# Side-chain recognition between a nanobody and a DUF1292 protein

The target is a DUF1292 domain-containing protein from Pedobacter, possibly a single domain of it: MENFNIQLLEKDYTIEPQENGTFRIFEGEEKIGVIYPEPGDLAIEWKTMDDLEEGFVAQIGELISEHNM

The starting binder is a nanobody (VHH): DVQLVESGGGLVQAGGSLRLSCAASGFTFGDYIMYWGRQAPGKGREWVSGIFPGTDDAAYASSVKGRFTISRDNAKNTLYLQMNNLKPEDTALYYCAKVDVSDSITFYWGQGTQVTVSS

Backbone model:
Amino acid sequence: MENFNIQLLEKDYTIEPQENGTFRIFEGEEKIGVIYPEPGDLAIEWKTMDDLEEGFVAQIGELISEHNM
Amino acid sequence: DVQLVESGGGLVQAGGSLRLSCAASGFTFGDYIMYWGRQAPGKGREWVSGIFPGTDDAAYASSVKGRFTISRDNAKNTLYLQMNNLKPEDTALYYCAKVDVSDSITFYWGQGTQVTVSS
């Protein structure tokens, strides 16, 4: 599993996949938080145990899903 | 090679308790997030609870928080769901799941164990 970059609202983030099923999110060297996919009825629902906005988590998760296609 | 086999379901009266088990094989059990989900008749699959590797921190759907407890025994490769104060709306087929994110995001599910809560 390799780190990759995504862009959201003209900002770059580095995504670090973990074998345990989580994704660590960085802006530069700063860790923003950790998100993980939950199986939803129709689509993956992205969640976090960190203090991150639901909208941000969903947008980052969608980009992660698109990258893994 | 990944296998998940749920057990412990049954018929129970409202207010009762059941403990579900999920026997896992084909992967290093303690290294992964594990989930419980459920599917009620005629409805989509609902996430119920998850447990994180290492810390065993747990998360719960609001509908079950305070009543259900997820746990695991890494020596037995077994995931548990303790369900207390059961309600008729908890009636569902309960599944455990493992996620794999190495290439694409893939969920591995068991066949499920039926829980039926009578009023």

All structures and outcomes described here come from computed models assessed at the interface, not from measurements. Numbering runs sequentially along each chain and follows no antibody scheme.

The nanobody sits mainly on two stretches of the target. Around target residues 19–23, binder Tyr32, Pro53 and Val101 supply surface contacts, and binder Ile33 makes a main-chain hydrogen bond with target Asn20. Along target residues 36–39 lie binder Tyr35, Phe52, Ile105 and Phe107. The framework also takes part: its Trp47 hydrogen-bonds to target Glu38, and its Trp109 rests on target Pro39. Each mutant is compared with the parent sequence, meaning the best design up to that point.

1. The combination Y32E, V101S and S102G is predicted to be harmful. In the parent sequence, Tyr32 covers target Glu19 and Asn20, Val101 meets target Gly21 and Phe23, and Ser102 touches target Met1. The mutant cannot be placed reliably on the target. Loss of packing surface is a plausible cause, but no single change can be blamed.

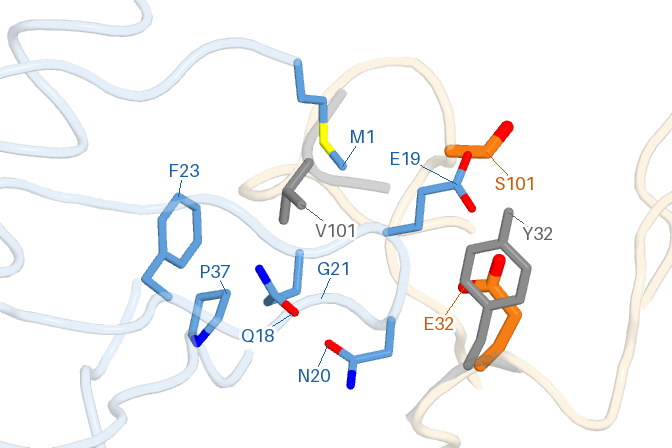
V101S and Y32E overlaid on the earlier pose near target Glu19, Asn20, Gly21 and Phe23, with old side chains gray, new ones orange and target residues blue. These views use one predicted model apiece and draw its polar contacts as dashes; some don't hold up in repeat predictions, and the text doesn't count them.

2. Y35S, in CDR1, is predicted to be helpful. The tyrosine lies against target Tyr36 and Glu38 and hydrogen-bonds to the backbone of target Pro37, whereas the serine bonds to target Glu38. Binder Trp47 also gains contact with target Lys47, and binder Tyr32 bonds to target Glu19, although binder Phe107 leaves target Ile44. A short hydroxyl side chain probably suits the glutamate while letting its neighbors settle. This mutant becomes the parent sequence.

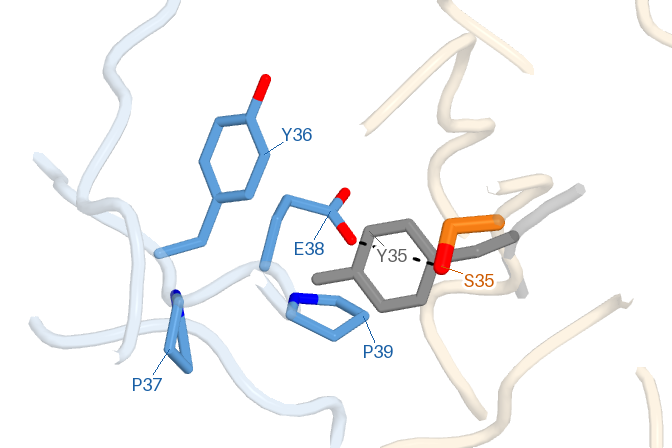
Y35S beside target Tyr36, Pro37, Glu38 and Pro39.

3. In CDR3, F107V is predicted to be damaging. The phenyl ring spans target Pro37, Glu38 and Pro39, but valine reaches only the last of these, and contacts with target Glu19 disappear elsewhere. Aromatic faces pair well with proline rings, and valine seems too short to substitute. Phe107 stays.

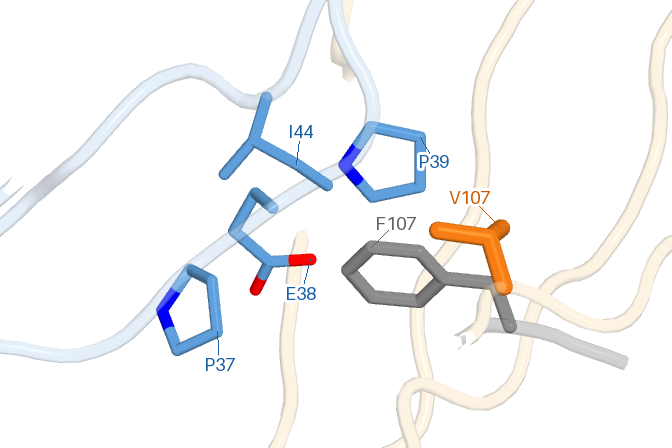
F107V with target Pro37, Glu38, Pro39 and Ile44.

4. Together, S35T and I105T are predicted to be severely harmful. No dependable binding arrangement emerges. Binder Ile105 normally occupies a hydrophobic patch formed by target Phe23, Pro37, Ile44 and Trp46, where a smaller, polar threonine would probably fit poorly. The added methyl at binder position 35 might also disturb the bond to target Glu38.

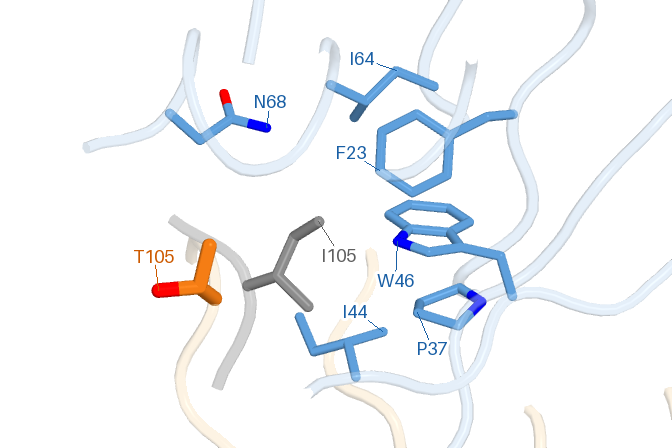
I105T overlaid on the earlier pose among target Phe23, Pro37, Ile44 and Trp46.

5. The mutant carrying A59F and V99N is predicted to be highly damaging. Binder Ala59, in CDR2, only grazes target Tyr36 and Met49, while Val99, in CDR3, brushes target Asn20, Gly21 and Pro37. The mutant's position on the target is uncertain, and such light contacts do not explain so large an effect.

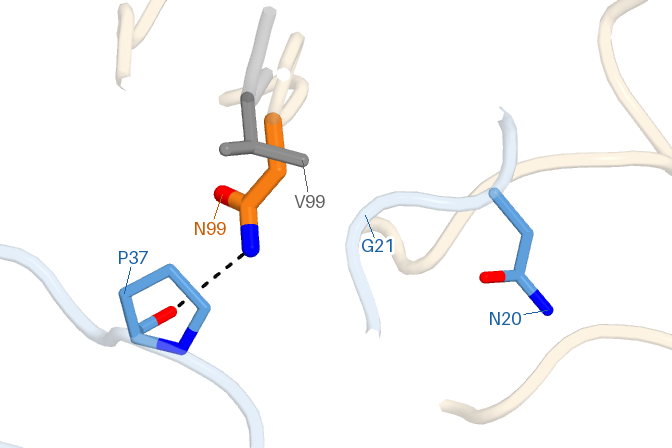
V99N near target Asn20, Gly21 and Pro37.

6. V99P with D103G, both in CDR3, is predicted to be advantageous. Pro99 sits against target Gly21, which valine hardly reaches, while Gly103 stays at the fringe near target Asn68. Binder Ser104 gains a hydrogen bond to that asparagine's backbone and binder Phe52 reaches target Thr22, though binder Ser102 loses a main-chain bond to target Met1. Proline restricts a backbone and glycine frees it, so the pair may reshape the loop. Both changes are carried forward.

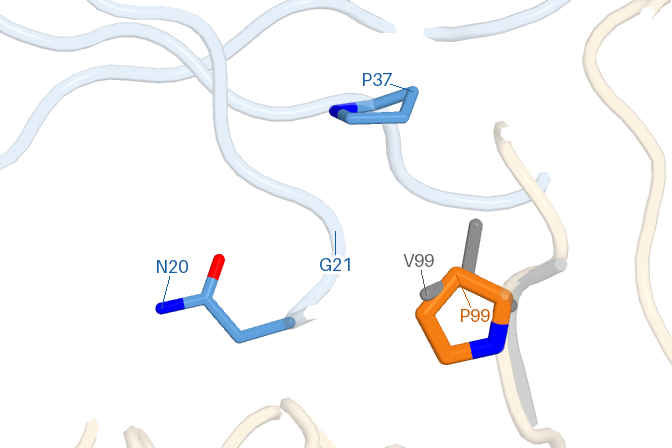
V99P near target Asn20, Gly21 and Pro37.

7. Combining Y32E, S35Y and G103Y is predicted to be very harmful. Glu32 keeps contact with target Asn20 but loses target Glu19, perhaps through charge repulsion. Tyr35 bonds to the backbone of target Pro37 instead of target Glu38, and Tyr103 makes only glancing contacts. Binder Trp47 and Ser104 also lose their hydrogen bonds to the target, so the cost may be spread widely.

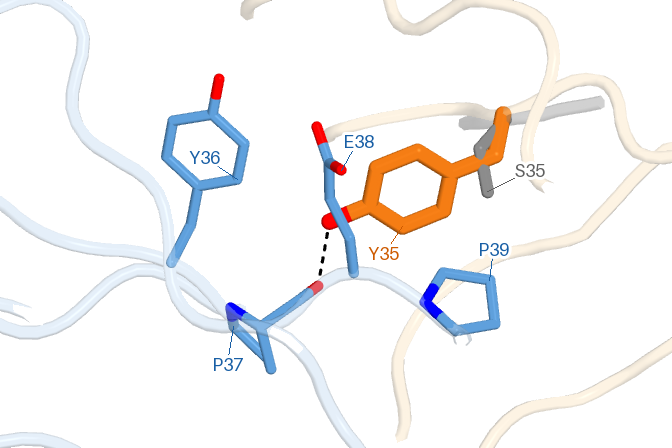
S35Y beside target Tyr36, Pro37, Glu38 and Pro39.

8. The set Y32F, F52M and T106K is predicted to be helpful. Phe32 covers target Glu19 and Asn20 as tyrosine does. Met52, in CDR2, keeps target Thr22 and Met49 but gives up target Tyr36, and neither residue at binder position 106 engages the target consistently. The contacts do not account for the gain or assign it to any one change. All three enter the parent sequence.

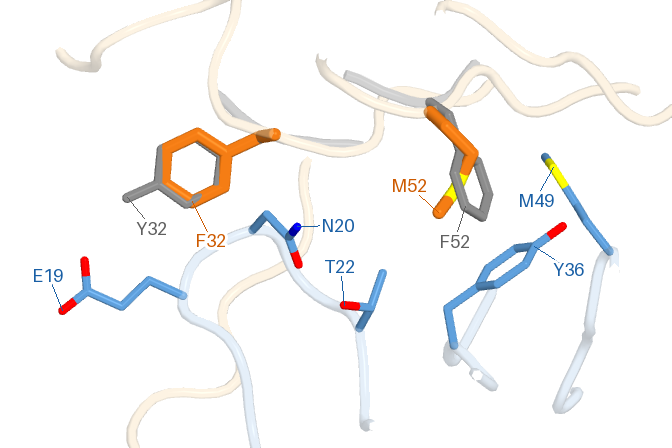
F52M and Y32F with target Glu19, Asn20, Thr22, Tyr36 and Met49.

9. F32Y paired with V101T is predicted to be damaging. Tyr32 here touches target Asn20 but not Glu19. Thr101 keeps valine's contacts with target Gly21 and Phe23, and the CDR3 backbone gains hydrogen bonds to target Asn68, while binder Pro99 draws away from target Gly21. The new bonds may not repay the lost packing and the cost of a hydroxyl beside a nonpolar surface.

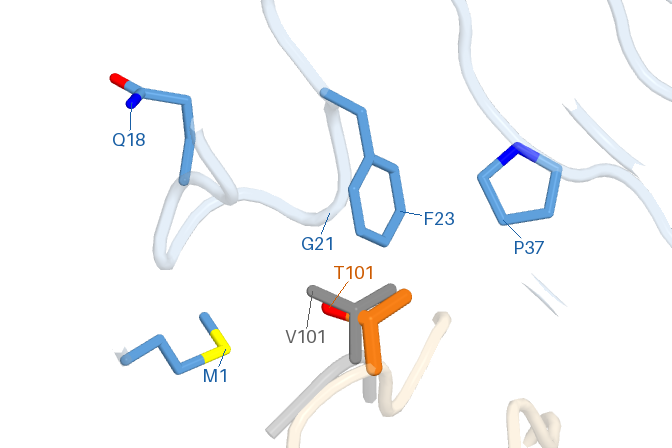
V101T near target Gln18, Gly21 and Phe23.

10. A mutant with F32D and S35Y is predicted to be harmful. Asp32 scarcely reaches target Glu19 and Asn20, and brings a negative charge near the glutamate. Tyr35 again trades the bond with target Glu38 for one to the backbone of target Pro37, and binder Trp47 loses target Lys47. Either change could contribute, and mutant 2 already favors serine over tyrosine.

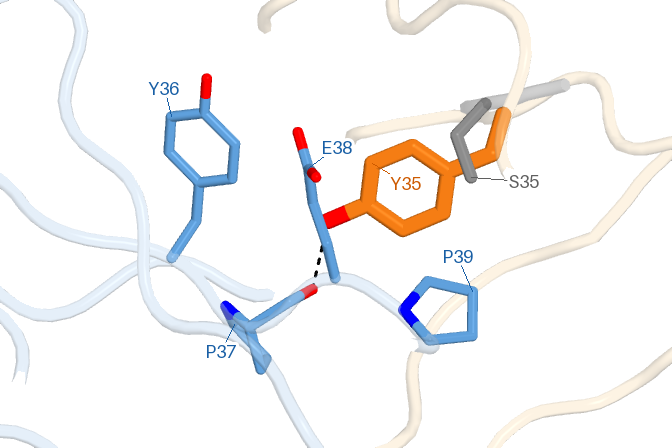
S35Y with the target segment from Tyr36 to Pro39.

11. The CDR1 change I33L is predicted to be tolerated, with essentially no gain or loss. Leucine preserves the main-chain bond with target Asn20 and the contact with target Tyr36, though not that with target Thr22, and binder Val101 picks up target Met1. A backbone bond needs no particular side chain, which may explain the indifference. The parent sequence keeps Ile33.

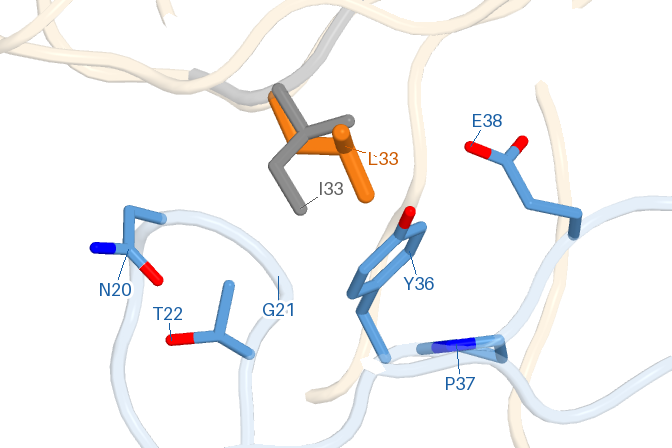
I33L beside target Asn20, Thr22 and Tyr36.

12. S102N with F107N is predicted to be severely damaging. The complex has no trustworthy geometry. Binder Ser102 only skims target Met1, whereas Phe107 covers target Pro37 through Pro39. Replacing that ring with a small amide is the likelier cause, although the two changes are not separated.

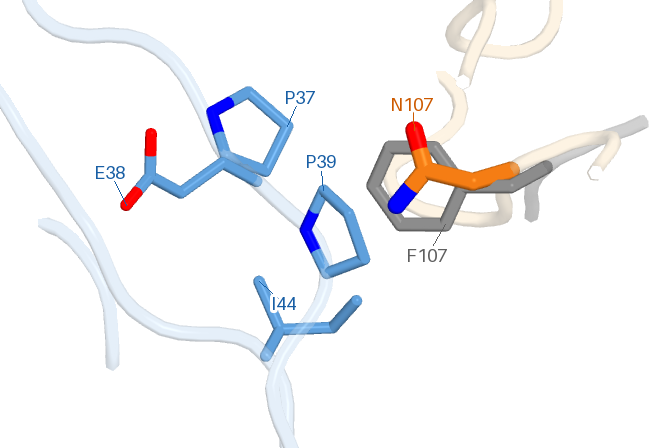
F107N with target Pro37, Glu38, Pro39 and Ile44.

13. The changes G50E, V101Y and F107L are jointly predicted to be very harmful. Because the mutant has no reliable placement, only the old contacts offer clues. Binder Gly50 lies close to target Glu38 and Met49, where another glutamate could crowd and repel. Tyr101 may be too large for the site at target Gly21 and Phe23, and Leu107 offers the target's prolines no aromatic face.

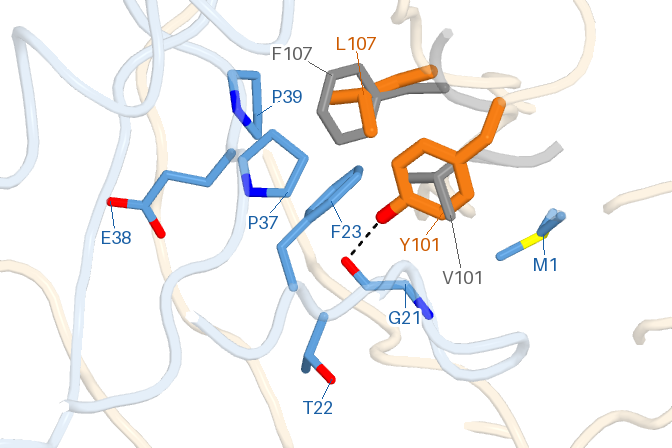
V101Y and F107L near target Gly21, Phe23, Pro37 and Pro39.

14. F32M together with I105R is predicted to be highly damaging. The model settles on no convincing orientation. Met32 removes the ring beside target Glu19 and Asn20, and Arg105 would bring a charge into the patch around target Ile44 and Trp46. Burying arginine there is probably costly, but its share is not isolated.

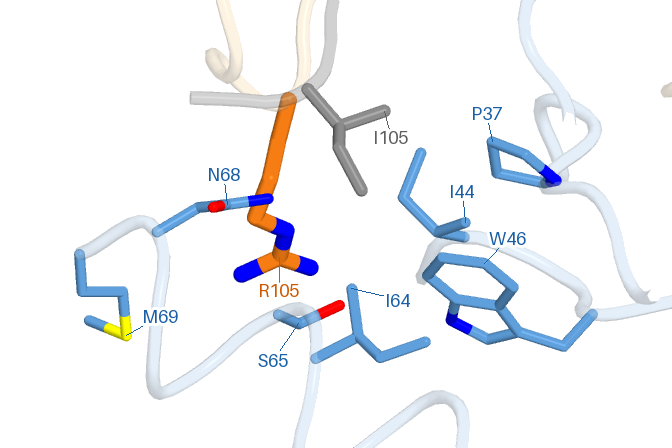
I105R among target Pro37, Ile44, Trp46, Ile64 and Asn68.

15. On its own, F107R is predicted to be severely harmful. With the ring over target Pro37, Glu38 and Pro39 replaced, the nanobody can no longer be positioned with confidence. Arginine could in principle pair with the glutamate, yet this site appears to favor a broad nonpolar surface, consistent with mutant 3.

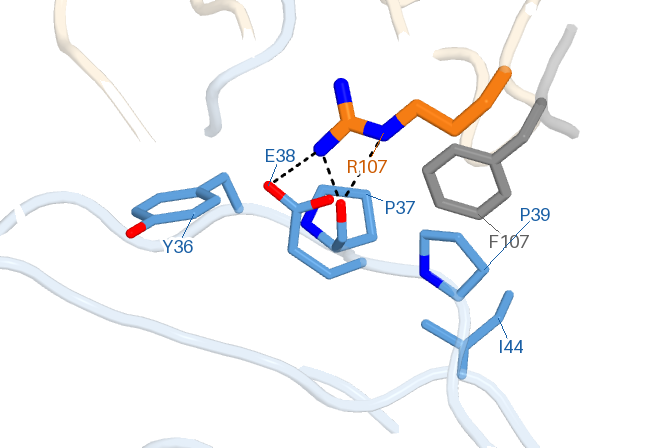
F107R with target Pro37, Glu38, Pro39 and Ile44.

16. The CDR3 pair S102F and G103N is predicted to be very damaging. Phe102 makes fuller contact with target Met1 than serine does, and Asn103, like glycine, only brushes target Asn68. These contacts leave the result unexplained, though the loop may need small residues to hold its shape.

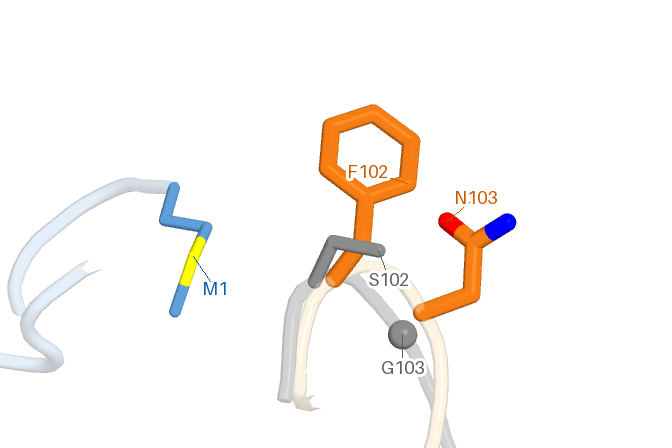
S102F and G103N with target Met1.

The best design overall is mutant 8, which carries Y32F, Y35S, F52M, V99P, D103G and T106K. Its interface is modeled with confidence and is predicted to be far better than the starting one.

Its sequence is: DVQLVESGGGLVQAGGSLRLSCAASGFTFGDFIMSWGRQAPGKGREWVSGIMPGTDDAAYASSVKGRFTISRDNAKNTLYLQMNNLKPEDTALYYCAKPDVSGSIKFYWGQGTQVTVSS

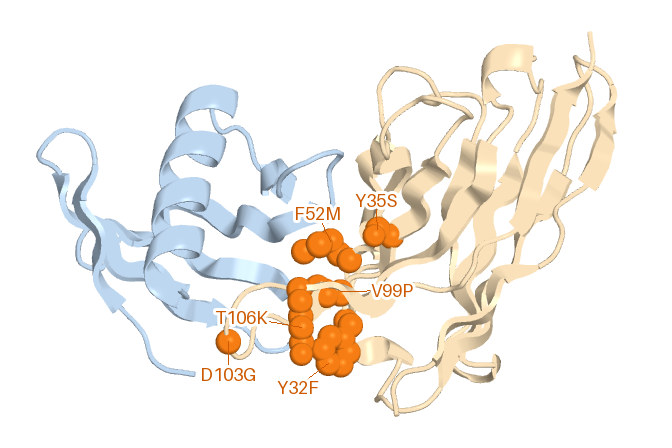
The whole final complex, with the target pale blue, the binder pale orange and side chains that differ from the start as orange spheres.

For this target, the predictions favor a nonpolar CDR3 surface. Binder Phe107 lays an aromatic face across target Pro37 to Pro39, with framework Trp109 also meeting that last proline. Binder Ile105 covers the patch at target Phe23, Ile44 and Trp46, and compact Val101 fits against target Gly21 and Phe23. Single changes support the preference at position 107, while those at 101 and 105 are inferred from combined changes.

Polar recognition centers on target Glu38, which accepts hydrogen bonds from the binder's small Ser35 and from Trp47. At target Asn20, the binder offers a ring at position 32 and the backbone of position 33, where isoleucine or leucine serves. Binder Pro99 with Gly103, and Phe32 with Met52 and Lys106, are favored as groups. The predictions argue against tyrosine at binder position 35 and small or charged residues at 107. More tentatively, they disfavor acidic residues at 32, polar ones at 101 and 105, and added bulk at 102 and 103.